The surface that this antibody covers is polar and crowded with charge: lysines sit close to aspartates and glutamates, with a tryptophan, a tyrosine and a few aliphatic side chains among them. Helices, strands and loops all contribute to it. It belongs to a YqeG family HAD IIIA-type phosphatase, and the binder is an antibody Fv with a heavy chain (HC) and a light chain (LC). Both the structures and the binding outcomes described here are computational estimates, and none of them has been measured.

Target sequence: MKKNKRGLVANYFKPSMYVRSFKDVNINSLKEQGIKLFLCDLDNTLVPHYTRLPNKEVLRFIKTVESYGMEFVVVSNNTKKRVDMFCKRANIKQWKGNAKKPLKSSISDIMKNSSVKPRETIFMGDMIITDILIANRMKMESILVQPLVSTDYKMSALHTFLENVIYKRLEKKNILKRGKYSLGHLKTSFELL

Starting design: VH: QVQLQQSGTELMRPGASVKISCKAFGYSSDFLTMNWMKQRPGQGLDWIGYINPGSGSTTNNRKFKGKATLTVDRSSSTAYMELSSLTSEDSAVYYCARSGLIGGSLDYWGQGTLVTVSA VL: DIVLTQSPTYLAVSLGQRATISCRASESVDNGVFSYMHWYQQKPGQPPKLLIYRASNLESGIPARFSGSGSRTDFTLTINPVETDDVATYYCQQGKSDPATFGSGTKLEIK

Residues are numbered sequentially along each chain, not by an antibody scheme. In the starting model, HC Asp30 forms salt bridges with target Lys80 and Lys96, and HC Phe31 packs against Lys96, Asp109 and Ile110. HC Ser55 and Ser57 hydrogen-bond to target Asp84. On the light chain, Val33 and Phe34 lie along the target's Ser67–Gly69 stretch, while Asp98 pairs with target Lys93. Each step below is compared with the working design, meaning the best one so far.

The first step makes two HC changes: leucine 32 to phenylalanine and serine 57 to aspartate. Leu32, in CDR-H1, packs on target Gln94 and Asn113; Ser57, in CDR-H2, hydrogen-bonds to target Asp84. Together the changes are predicted to destabilize the complex severely, so the working design stays as it is. The model no longer places the binder reliably, leaving no new contacts to read. Asp57 would bring a negative charge up to Asp84, a likely source of repulsion, but Phe32 may share the blame.

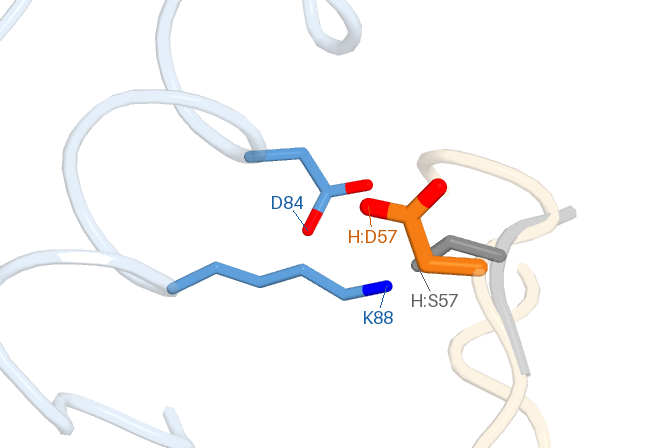
HC serine 57 to aspartate, modelled onto the earlier design's pose, with the old side chain in gray, the new one in orange and target Asp84 and Lys88 in blue. In every panel, a dashed line is a polar contact in that particular model; some don't hold up in repeat predictions, and the text doesn't count them.

The next step is a single change in CDR-H2, HC asparagine 52 to phenylalanine. Asn52 packs on target Trp95. Predicted binding is far weaker, and the change is dropped. Again the variant has no dependable pose. Since nothing else changed, the loss belongs to this position; a bulky, nonpolar ring probably doesn't fit where a smaller polar side chain sat.

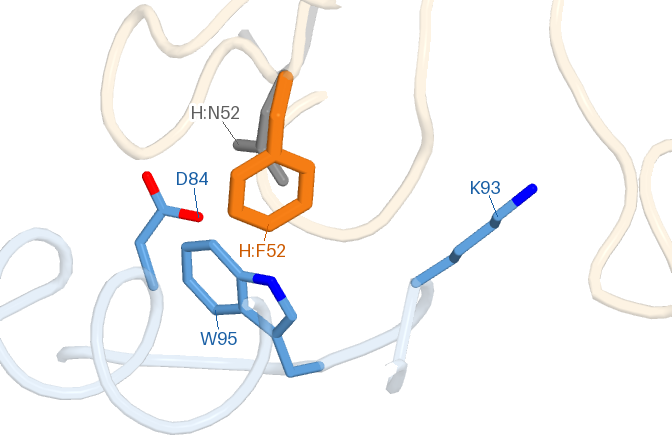
HC asparagine 52 to phenylalanine, modelled onto the earlier design's pose, near target Asp84, Lys93 and Trp95.

Three changes come together in the following step: HC leucine 101 to isoleucine, LC asparagine 31 to lysine and LC phenylalanine 34 to threonine. Leu101, in CDR-H3, packs on target Gln94 and Ser114. In CDR-L1, Asn31 makes only slight contact with Glu66, and Phe34 packs on Gly69. The set is predicted to boost binding greatly, and all three changes carry forward. Ile101 now packs on target Ile110 and Asn113, Lys31 lies lightly against Glu66 and Ser67, and Thr34 keeps a light touch on Gly69. LC Val33 also gains a backbone-to-backbone hydrogen bond with Ser67. A lysine near Glu66 is a favorable match of charge, though the gain can't be divided among the three.

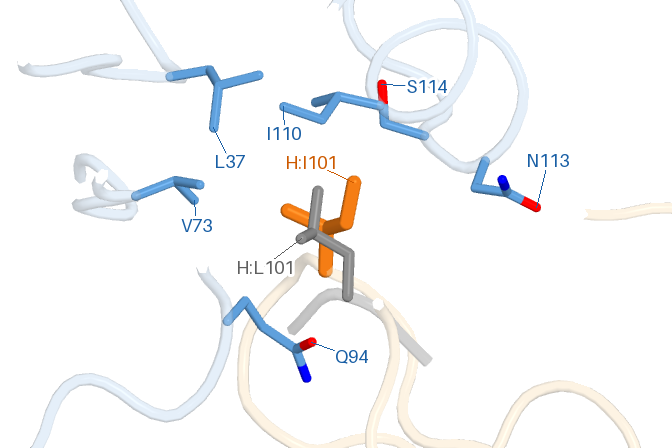
HC leucine 101 to isoleucine, with target Leu37, Val73, Gln94, Ile110, Asn113 and Ser114.

From this working design, the next step changes HC tyrosine 27 to histidine, HC glycine 103 to tryptophan and LC tyrosine 36 to tryptophan. Tyr27 lightly touches target Asn113, Gly103 hydrogen-bonds through its backbone to Glu71, and LC Tyr36 grazes that same glutamate. The trio is expected to reduce affinity, and it is not kept. His27 makes slight contact with Lys112 and Asn113, and Trp36 still only grazes Glu71, but Trp103 has no lasting contact with the target. Losing the backbone bond to Glu71 may contribute; the three changes aren't separated here.

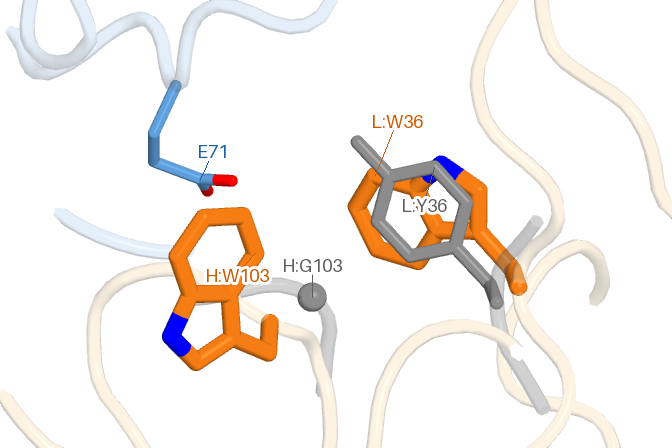
HC glycine 103 to tryptophan and LC tyrosine 36 to tryptophan, beside target Glu71.

Another set of three follows: HC tyrosine 27 to methionine, HC threonine 59 to serine and LC aspartate 98 to leucine. Tyr27 has its slight contact with target Asn113, Thr59 has no steady partner, and Asp98, in CDR-L3, forms a salt bridge with Lys93. This combination is predicted to destabilize the complex badly, so none of it is adopted. The modelled pose can't be trusted, and new contacts can't be described. Uncharged Leu98 cannot pair with Lys93, which is one plausible cause among the three changes.

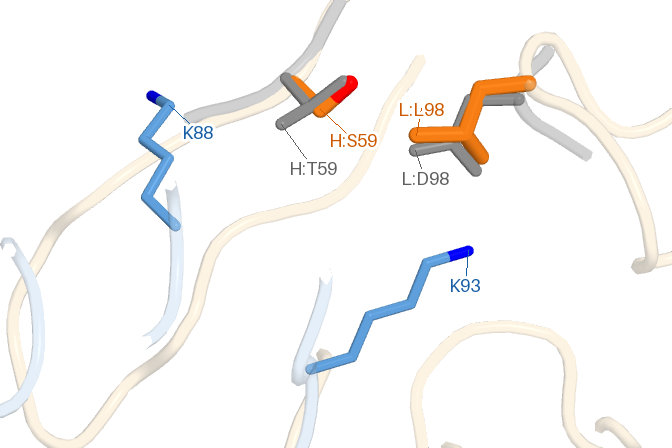
LC aspartate 98 to leucine and HC threonine 59 to serine, modelled onto the earlier design's pose, with target Lys88 and Lys93.

The next step takes LC tyrosine 36 to tryptophan by itself. Tyr36 sits in CDR-L1 and only grazes target Glu71. Predicted binding is weaker, and tyrosine stays. Trp36 has the same slight contact as before. Elsewhere, HC Tyr27 packs on Asn113, HC Leu32 packs on Gln94, and the LC Thr34 side chain hydrogen-bonds to the backbone of Gly69. These gains don't explain a loss, so the cause remains open. The result does show that this tryptophan is unfavorable without the partners it had earlier.

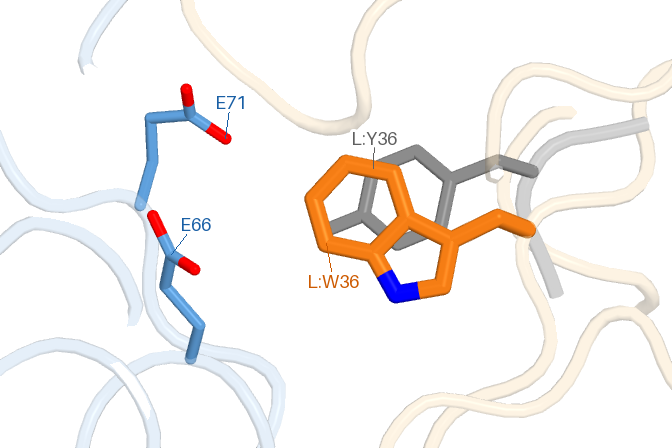
LC tyrosine 36 to tryptophan, with target Glu66 and Glu71.

Now a single change in CDR-L3, LC glycine 95 to alanine. Gly95 makes slight contact with target Lys93. The change is predicted to stabilize the complex, and the working design now carries Ala95. The new residue itself has no steady contact with the target. Instead, LC Lys31 now forms a salt bridge with Glu66, while HC Ser28 no longer packs on Asp109. The new salt bridge may account for some of the benefit, but how alanine 95 would bring it about is not evident.

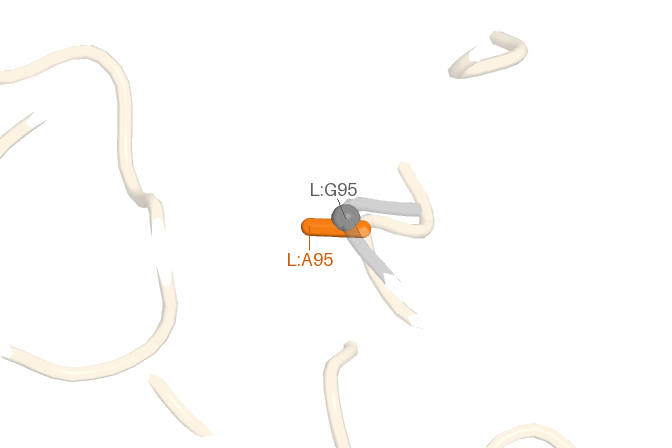
LC glycine 95 to alanine, with no target residue close enough to be drawn.

The next step combines HC serine 55 to aspartate, LC glycine 32 to threonine and LC valine 33 to serine. Ser55 hydrogen-bonds to target Asp84 and packs on it and on Trp95. Gly32 lightly touches Ser67, and Val33 packs on Tyr68 while its backbone bonds to that of Ser67. Affinity is expected to fall sharply, and the working design is unchanged. No reliable pose survives. An aspartate at HC 55 would face Asp84 with like charge, a reasonable suspect, though the light-chain changes can't be excluded.

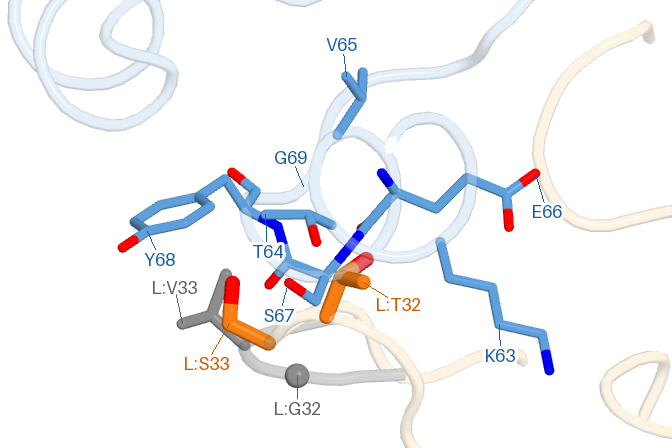
LC valine 33 to serine and LC glycine 32 to threonine, modelled onto the earlier design's pose, along target residues Lys63 to Gly69.

LC aspartate 98 to phenylalanine comes next, alone. Asp98 holds its salt bridge with target Lys93. The change is predicted to diminish binding, and aspartate is retained. Phe98 finds no steady contact. The backbones of HC Thr33 and Ser99 each gain a hydrogen bond to Gln94, yet these evidently don't make up the difference. Loss of the charge pair with Lys93 is the likely reason.

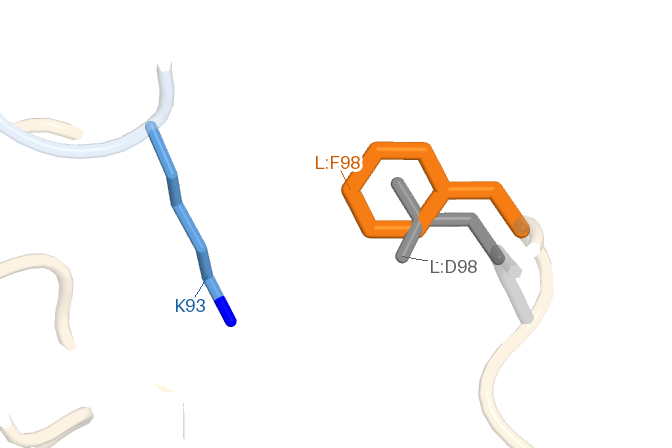
LC aspartate 98 to phenylalanine, near target Lys93.

The step after that changes HC serine 55 to arginine, HC glycine 100 to lysine and LC valine 33 to glutamate. Ser55 and Val33 have the contacts already described, and Gly100 lightly touches target Gln94. Predicted binding is much weaker, and the set is discarded. Arg55 packs on Lys80, Lys81, Asp84 and Trp95, Lys100 grazes Gln94 and Ser115, and Glu33 forms a salt bridge with the target's own Lys31. HC Thr33, HC Ile102 and LC Lys31 also gain packing, on Lys93, Leu37 and Glu66 respectively. Against this, three bonds vanish: HC Gly103 to Glu71, LC Lys31 to Glu66 and LC Arg54 to Glu71. Their loss probably outweighs the new contacts, whichever change causes it.

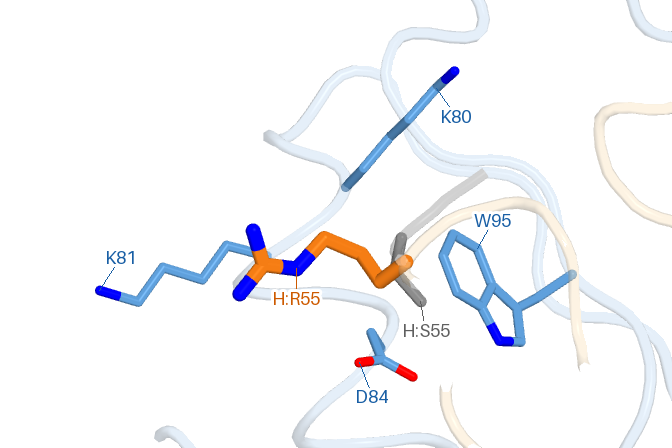
HC serine 55 to arginine, with target Lys80, Lys81, Asp84 and Trp95.

Two changes follow: HC isoleucine 102 to leucine and LC valine 33 to aspartate. Ile102, in CDR-H3, packs on target Glu71 and Val116; Val33 packs on Tyr68 and holds its backbone bond to Ser67. The pair is expected to reduce affinity, and neither change is kept. Leu102 touches Glu71 and Val116 only lightly, and Asp33 keeps the backbone bond but not the packing on Tyr68. HC Ile101 gains packing on Glu71, and the LC Thr34 side chain bonds to the backbones of Glu66 and Gly69. Weaker nonpolar packing at both changed positions is the probable cause.

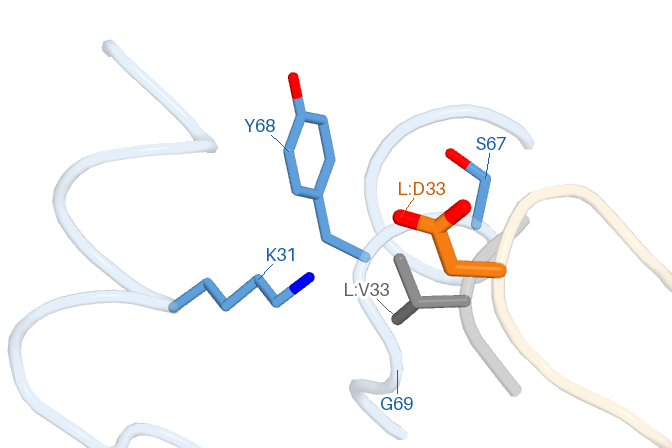
LC valine 33 to aspartate, with target Lys31, Ser67, Tyr68 and Gly69.

The next step pairs HC serine 55 to glycine with HC serine 105 to lysine. Ser55 bonds to target Asp84 and packs on it and Trp95; Ser105, in CDR-H3, has no steady target contact. Predicted binding is stronger, and both changes join the working design. Gly55 now touches Lys80, Asp84 and Trp95 only lightly, and Lys105 still reaches nothing steadily. In CDR-H1, however, Phe31 packs on Trp95, Leu32 on Gln94 and Thr33 on Lys93. Perhaps the smaller glycine lets this neighboring loop settle closer, but Lys105 arrived with it.

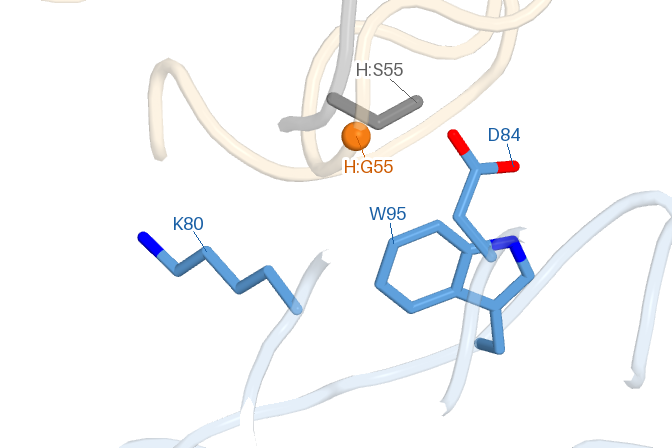
HC serine 55 to glycine, with target Lys80, Asp84 and Trp95.

HC threonine 58 to lysine and LC valine 33 to isoleucine are tried together next. Thr58, in CDR-H2, bonds through its backbone to target Lys88, and Val33 keeps its place against Ser67 and Tyr68. Predicted binding is essentially unchanged, so the working design stands. Lys58 retains the backbone bond, Ile33 packs on Lys31, Tyr68 and Gly69 while keeping its own, and HC Thr59 gains a hydrogen bond to Lys88. A lysine brought near Lys88 may offset the added packing, but the pair can't settle that.

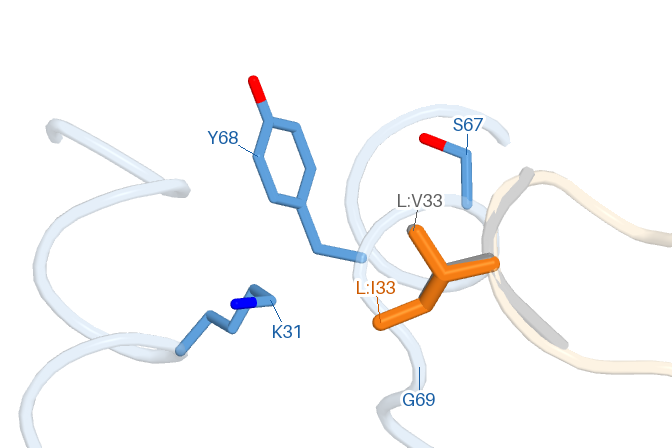
LC valine 33 to isoleucine, with target Lys31, Ser67, Tyr68 and Gly69.

Three light-chain changes make up the following step: glycine 32 to threonine, threonine 34 to alanine and aspartate 98 to serine. Gly32 lightly touches target Ser67, Thr34 does the same to Gly69, and Asp98 pairs with Lys93. The set is predicted to destabilize the complex, and it is not adopted. Thr32 gains packing on Ser67, but Ala34 and Ser98 have no steady contacts. Losing the charge at LC 98 is again a likely contributor, although it isn't isolated here.

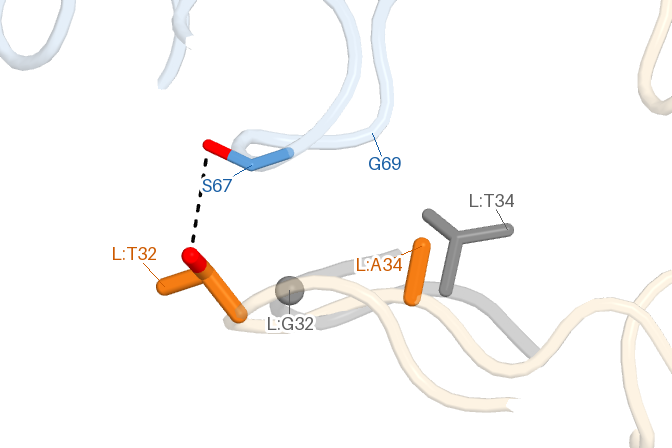
LC glycine 32 to threonine and LC threonine 34 to alanine, with target Ser67 and Gly69.

The best design is therefore the one carrying HC Gly55, Ile101 and Lys105 with LC Lys31, Thr34 and Ala95. Its predicted binding is far stronger than that of the starting design.

Final design: VH: QVQLQQSGTELMRPGASVKISCKAFGYSSDFLTMNWMKQRPGQGLDWIGYINPGGGSTTNNRKFKGKATLTVDRSSSTAYMELSSLTSEDSAVYYCARSGIIGGKLDYWGQGTLVTVSA VL: DIVLTQSPTYLAVSLGQRATISCRASESVDKGVTSYMHWYQQKPGQPPKLLIYRASNLESGIPARFSGSGSRTDFTLTINPVETDDVATYYCQQAKSDPATFGSGTKLEIK

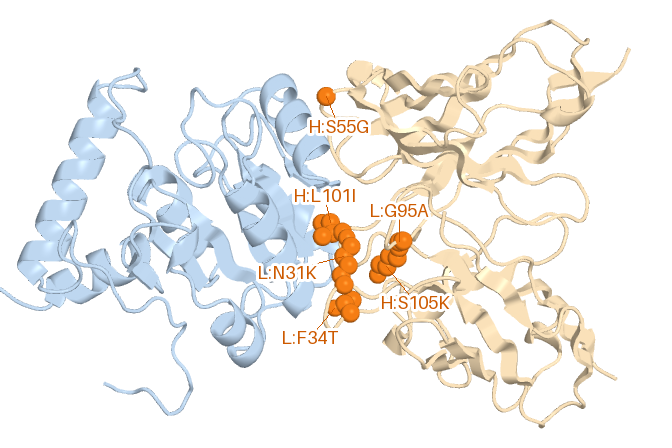
The whole final complex, with the target in pale blue, the binder in pale orange and the side chains that differ from the start as orange spheres.

What does this target want from a binder? The predictions favor charges that answer its own. An acid at LC 98 facing Lys93 has the clearest support: phenylalanine loses on its own, and leucine and serine lose in company. LC Lys31 pairs with Glu66 in the final model, as HC Asp30 does with Lys80 and Lys96, though Asp30 was never varied.

Around Asp84 and Trp95, the predictions favor small or modest polar residues. Asn52 clearly outperforms phenylalanine, and in the final model its side chain also bonds to the backbone of Lys93. Gly55 appears in an improving pair, while aspartate and arginine there appear only in sets that fare much worse. Ser57 bonds to Asp84, and an added acid beside it is best avoided.

LC 33 seems to want a compact aliphatic side chain against Tyr68: isoleucine comes out about even, and serine, glutamate and aspartate all sit in losing sets, though never alone. In CDR-H3, Ile101, Ile102 and Gly103 serve the final interface through nonpolar packing and a backbone bond to Glu71, but no change there was tested singly. Finally, LC Tyr36 is better left alone, and LC Ala95 helps without touching the target, a reminder that contacts don't explain everything.